User: The target is a carboxypeptidase regulatory-like domain-containing protein from Bacteroidota.

Target sequence: MKFARFTSFLMIFASAILFSSCEKEGVGGKNTLNIFVNHHNQAIPHAVVYIKYGQKEFPGEESNNYDQNITCDSNGEAKIENLRKGHYYLYSRGYDESIEMAVTGGVPVEIRQKSGEKSVNLPVTEEH

Starting nanobody, numbered sequentially along its chain: QVQLVESGGGLVQAGGSLRLSCAASGRTSIIFFVGWFRQAPGKEREFVAAIRWDSDYAYYADSVKGRFTISRDNAKNTVYLQMNSLKPEDTAVYYCAASRGGRSLRKAEDYDYWGQGTQVTVSS

Predicted complex (target, then binder):
């Protein structure tokens, strides 16, 4: 007698493998970064924050090195929502009106949980 | 490298208006500020206005506040200078400039790329 029914179990196993997706850093998760851009704890209003997904090191100063950007409010604060867990690099560009100088800075961020909020301090300084 | 092309200069009566344009091309992802400077004969280049490339936040020389407006069009890589209530002392060659950042927005020597300039003449 035929044991052709064993092929059905192999198809189910192969289908389960095909539904296994590689989730990586980026949008599609349930995490929020709450970012404060500052120079010596003084807010940098309207600073722009760039984010690179899946990166631990500074990707460079050009805007096209990054996956998205947002602008801080008048308190130097911004949110980036809907992130998956993993590694990110945040880079900020701003203008410190108290010294009349452009300021920049960057920090790596790791999100270790599947959902939640993480506060990020992003210090910036004048370039040399 | 970045290329800047100014347009919109001309002759106008005192009290009139002009709109200058600065079209940027090339490696525009490196730009931090776009500024307008002007130079009258026998004078140093003078800061007029600047705008952040990645935001709408703008900065003005005191002599033009309330009369001039700088703005940008993200889709066209273009910065505008709307000049209203023009005076004879606004007569100058107007230059568009771009900076890679990390320096003062008000100093001409801190800008890396320059256009050829466009003449603005305001008659009495």

Expert: All structures and changes in binding here are computed predictions, not measurements.

User: Judge the binder's R27Q variant: does binding to the target drop?

Expert: Yes, it is predicted to drop. Arg27, in the binder's CDR1 loop, forms a salt bridge with target Glu62, which the neutral glutamine hardly reaches. The charge pairing probably matters, and Arg27 stays.

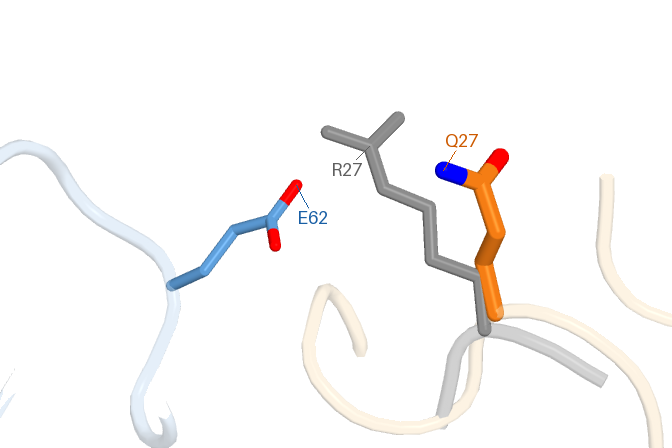
R27Q beside target Glu62, with the old side chain in gray, the new one in orange and the target in blue. The close-ups each come from a single predicted structure, whose polar contacts are dashed; a bond that most other predictions lack is treated as absent in the text.

User: Is R27Y+I30L+R100Y worse at binding than the best design so far?

Expert: Yes, it is predicted to be worse. Tyr27 trades the salt bridge to target Glu62 for packing and a hydrogen bond, while Leu30 rests against Glu61 and Glu62 as isoleucine does. In CDR3, Tyr100 gives up the salt bridge to target Glu61 and finds no lasting partner. Lost charge pairing is a plausible cause, though no mutation is isolated.

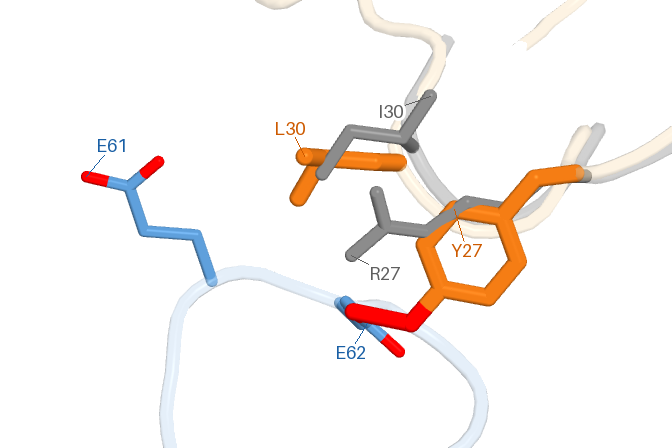
I30L and R27Y with target Glu61 and Glu62.

User: Does the F32Q variant hold on to the target more tightly?

Expert: Seemingly not; its predicted grip loosens. Phe32 in CDR1 lies against target Arg93, Gly94 and Ala102. Glutamine keeps only Arg93 of these and adds a hydrogen bond to Glu127. Other contacts shift, and binder Arg100 loses its salt bridge. New polar contacts apparently cannot replace the ring's broad packing.

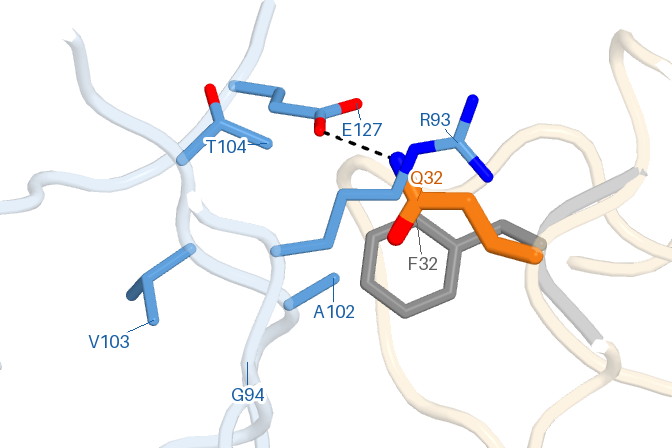
F32Q among target Arg93, Gly94, Ala102 and Glu127.

User: What's the binding verdict on S29K?

Expert: Unfavorable: much weaker predicted binding. Ser29 in CDR1 hydrogen-bonds to target Glu62 and Asn64, and its backbone pairs with that of Ser63. The lysine design has no reliably modelled complex, so its contacts are unknown, but a long side chain may not fit here.

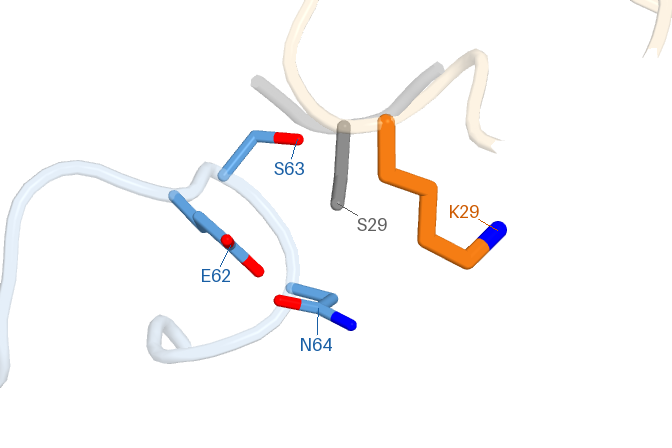
S29K with target Glu62, Ser63 and Asn64.

User: Evaluate the effect of D54E on affinity for the target.

Expert: Predicted affinity decreases. Asp54 in CDR2 touches target Val48 and hydrogen-bonds to Tyr50. The longer glutamate keeps that bond, reaches Ser63 and packs against Tyr50 instead of Val48. These contacts do not clearly explain the loss.

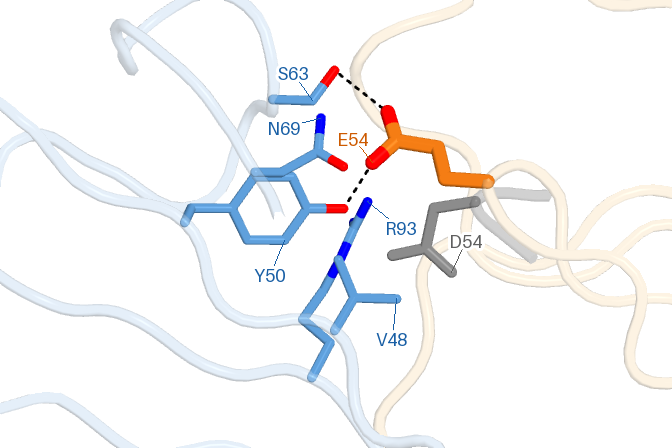
D54E near target Val48, Tyr50 and Ser63.

User: Explain whether G102T gains or loses affinity compared with the best design so far.

Expert: Neither; computed affinity is about the same. Gly102 in CDR3 only grazes the target, whereas threonine rests against target Ala102 and His128. The added packing brings no evident benefit, so the starting design remains the best so far.

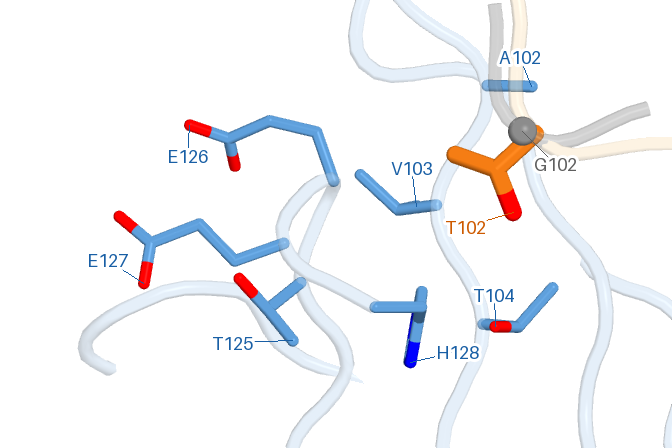
G102T near target Ala102, Glu127 and His128.

User: Judge S29A+R103N+R106H: does binding drop?

Expert: Yes, predicted binding drops sharply, with no dependable placement on the target. Alanine removes the hydroxyl of Ser29. In CDR3, the replaced Arg103 pairs with target Ala102 backbone to backbone, and Arg106 only brushes Glu100. Losing the serine's hydrogen bonds is a reasonable suspect, but the effects cannot be separated.

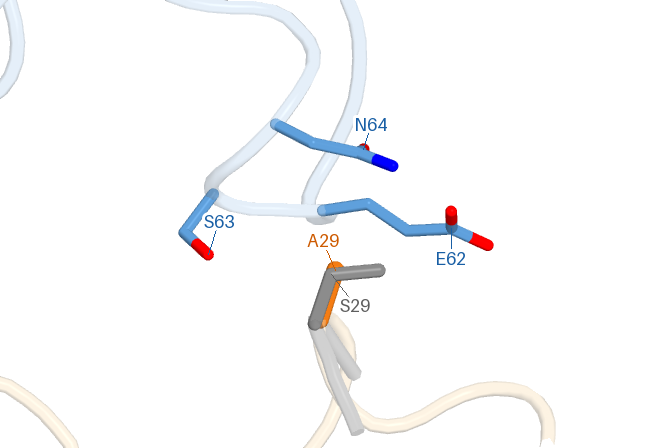
S29A beside target Glu62, Ser63 and Asn64.

User: Is R27E+F32L+Y59H worse at binding than the best design so far?

Expert: Yes, far worse in the prediction, which yields no trustworthy complex. Glu27 puts a negative charge where arginine pairs with target Glu62, Leu32 removes the ring lying against Arg93, and His59 replaces a CDR2 tyrosine resting on target Tyr95. Repulsion and poorer packing could both contribute.

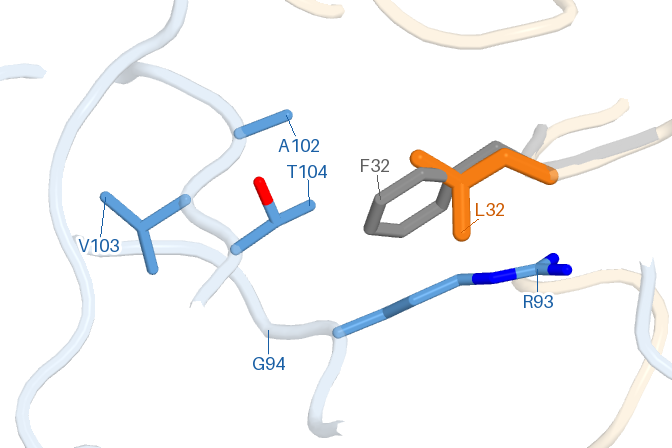
F32L with target Arg93, Gly94 and Ala102.

User: Does S29R hold on more tightly?

Expert: Seemingly not; its modelled grip loosens. Arg29 still touches target Asn64 but loses the serine's hydrogen bonds. Binder Ile30 and Phe32 also lose some packing, and Arg100 its salt bridge. Together with S29K, this suggests that a small polar residue suits this spot better than a long positive one, despite the nearby glutamates.

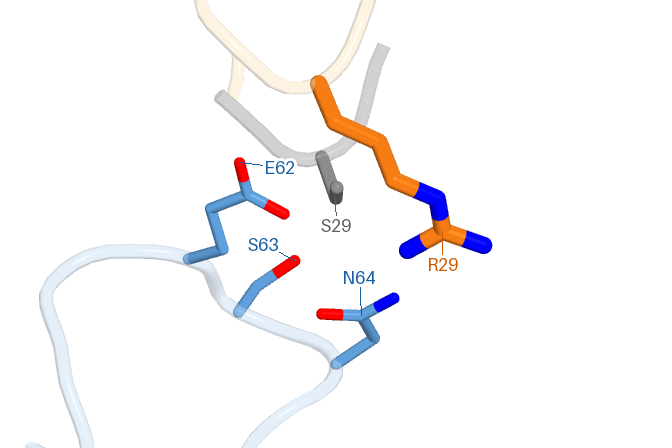
S29R next to target Glu62, Ser63 and Asn64.

User: What's the binding verdict on G101R?

Expert: Indifferent: no real predicted change. Gly101 in CDR3 scarcely meets the target, while arginine forms salt bridges with target Glu61 and Glu127. The cost of ordering and desolvating a long charged side chain may cancel the gain, and binder Phe32 also loses contact with Gly94. Glycine stays.

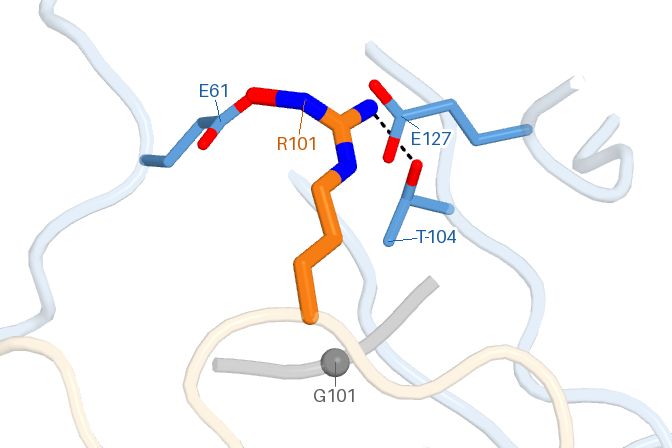
G101R with target Glu61, Thr104 and Glu127.

User: Evaluate the effect of L105I on affinity.

Expert: Predicted affinity increases. Both leucine and isoleucine at this CDR3 position sit against target Tyr95, and binder Arg27 gains packing against Glu62. Isoleucine branches closer to the backbone and may fit the ring better, though the contacts alone do not show why it helps. This becomes the best design so far.

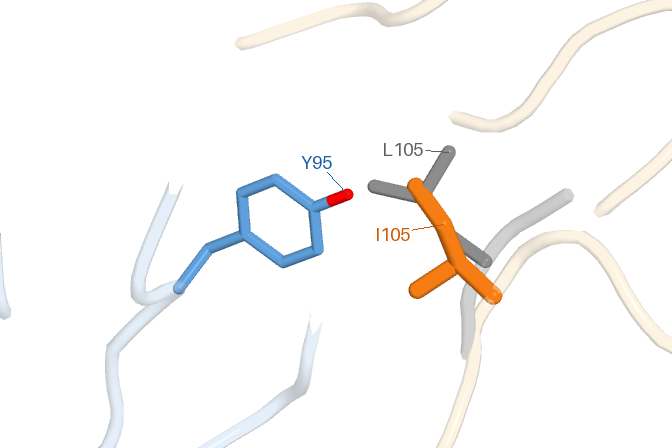
L105I beside target Tyr95.

User: Explain whether adding R106N gains or loses affinity.

Expert: It is predicted to lose affinity. In the design carrying Ile105, binder Arg106 forms a salt bridge with target Glu100. The shorter, neutral asparagine offers only a hydrogen bond, probably a poorer match for the carboxylate. Arg106 is retained.

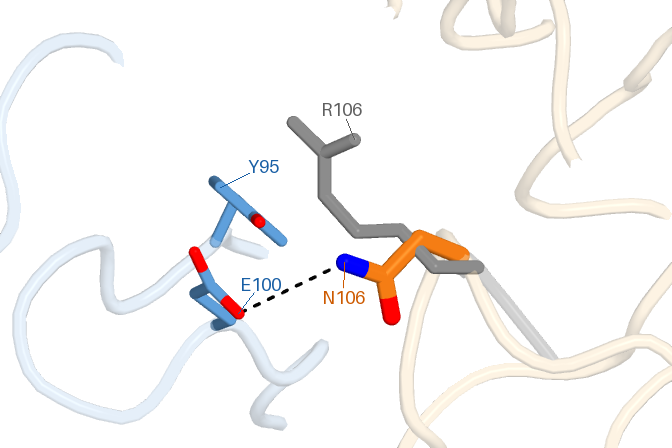
R106N near target Tyr95 and Glu100.

User: Judge R52Y: does binding drop?

Expert: No, predicted binding climbs substantially. Arg52 in CDR2 hydrogen-bonds to the target backbone at His46 and Arg93. Tyrosine bonds to the backbone at His46 and Tyr95, and also packs against Val48 and Gly94. Among other shifts, binder Ser55 gains a hydrogen bond to target Thr71. The ring plausibly fills this surface better while removing a positive charge near Arg93. R52Y joins L105I in the best design so far.

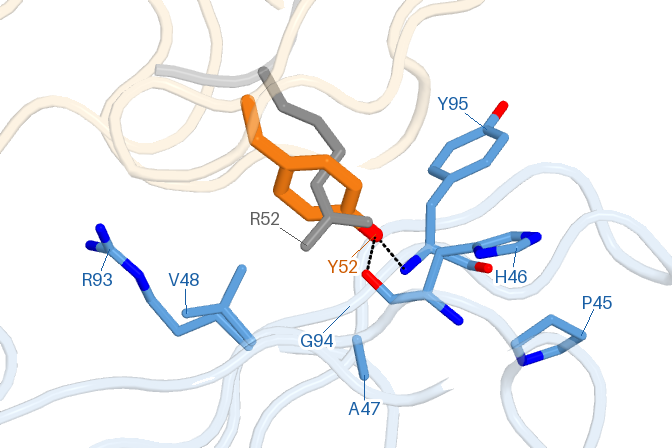
R52Y among target His46, Val48, Arg93, Gly94 and Tyr95.

User: Is S55G worse at binding than that design?

Expert: No, it is predicted to be about equivalent. Glycine gives up the hydrogen bond to target Thr71, and the bonds from binder Tyr52 to His46 and binder Ser104 to Tyr95 also disappear. These may contribute little, or glycine's flexibility may compensate. The mutation is not carried forward.

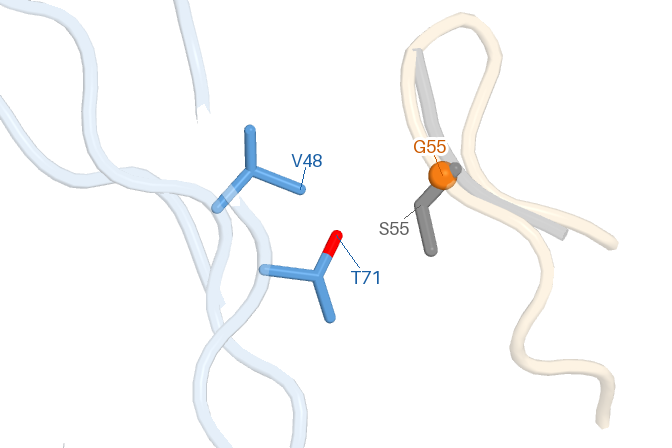
S55G with target Val48 and Thr71.

User: Does Y57S hold on more tightly?

Expert: Seemingly not; its predicted grip loosens greatly. Tyr57 in CDR2 leans on target His46, which serine hardly reaches. Binder Phe33 also loses its packing against Tyr95, while Tyr52 and Ser55 lose their bonds to His46 and Thr71. The large ring may brace the surrounding interface, and it stays.

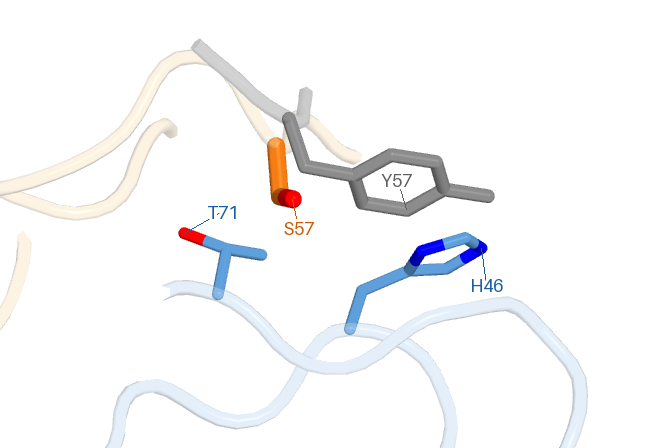
Y57S near target His46 and Thr71.

User: What's the binding verdict on F32S+Y52I+Y57N?

Expert: Unfavorable: far weaker predicted binding, with no credible bound arrangement. The design strips away the rings covering target His46, Val48, Arg93, Gly94 and Ala102. That agrees with the single mutations at these positions, although each one's share here is unknown.

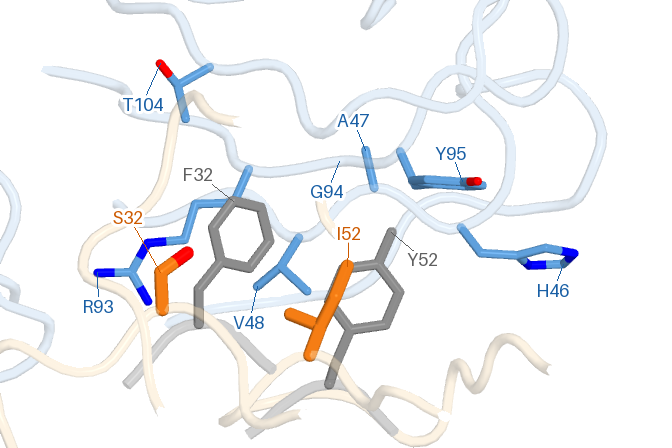
Y52I and F32S with target His46, Val48, Arg93, Gly94 and Tyr95.

User: Evaluate the effect of S55N+R103G+S104N on affinity.

Expert: Predicted affinity increases, and the mutations are kept. Asn55 preserves the hydrogen bond to target Thr71, adds one to the His46 backbone and packs against Val48 and Thr71. Gly103 loses arginine's contacts with target Met101 but retains the backbone pairing with Ala102, which needs no side chain. Asn104 keeps serine's bond to target Tyr95 while gaining packing against Glu100 and a bond to its backbone. The longer reach of the amides may explain the gain, but no single mutation can take the credit.

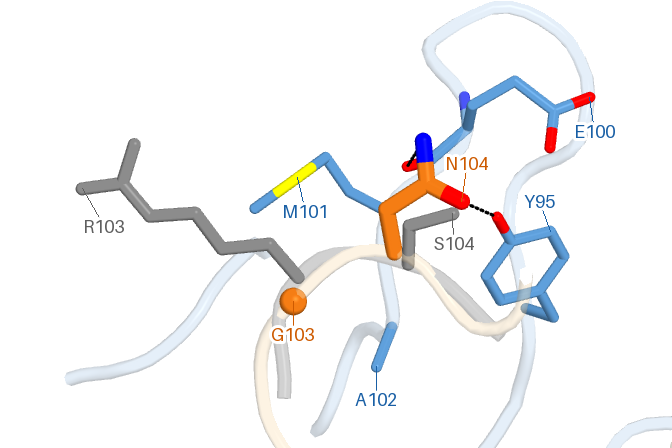
R103G and S104N beside target Tyr95, Glu100, Met101 and Ala102.

User: Which design is best overall?

Expert: The one carrying R52Y+S55N+R103G+S104N+L105I. It is predicted to bind far better than the starting nanobody, and its interface is modelled with confidence.

Its sequence: QVQLVESGGGLVQAGGSLRLSCAASGRTSIIFFVGWFRQAPGKEREFVAAIYWDNDYAYYADSVKGRFTISRDNAKNTVYLQMNSLKPEDTAVYYCAASRGGGNIRKAEDYDYWGQGTQVTVSS

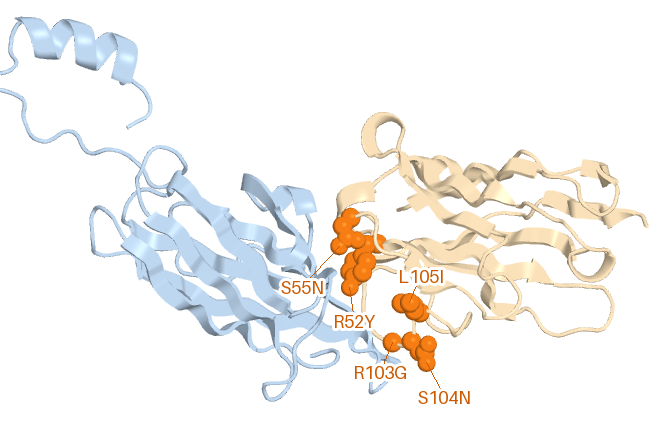
The whole final complex, with the target in pale blue, the binder in pale orange and the side chains that differ from the start as orange spheres.

User: What does this target want from a binder?

Expert: The predictions favor aromatic rings over the target's strands: binder Phe32 against Arg93, Gly94 and Ala102, Tyr52 against Val48 and Gly94, and Tyr57 against His46. Tyrosine at 52, which combines packing with hydrogen bonding to the target backbone, gives the largest predicted gain. Target Tyr95 is covered by binder Phe33, Tyr59 and Ile105, with isoleucine preferred to leucine.

They also favor positive partners for the target's glutamates: binder Arg27 for Glu62, Arg106 for Glu100 and probably Arg100 for Glu61, though that position changes only in combination. Short polar side chains supply hydrogen bonds, with Ser29 against target Glu62 to Asn64 and Asp54 at Tyr50. Binder Asn55, Gly103 and Asn104 are favored as a group.

The predictions argue against long side chains at binder position 29, lengthening Asp54, replacing the rings at 32 and 57 with smaller polar groups, and neutralizing the salt-bridging arginines. Extra contacts alone are not enough, since arginine at 101 and threonine at 102 each touch more of the target without improving predicted binding.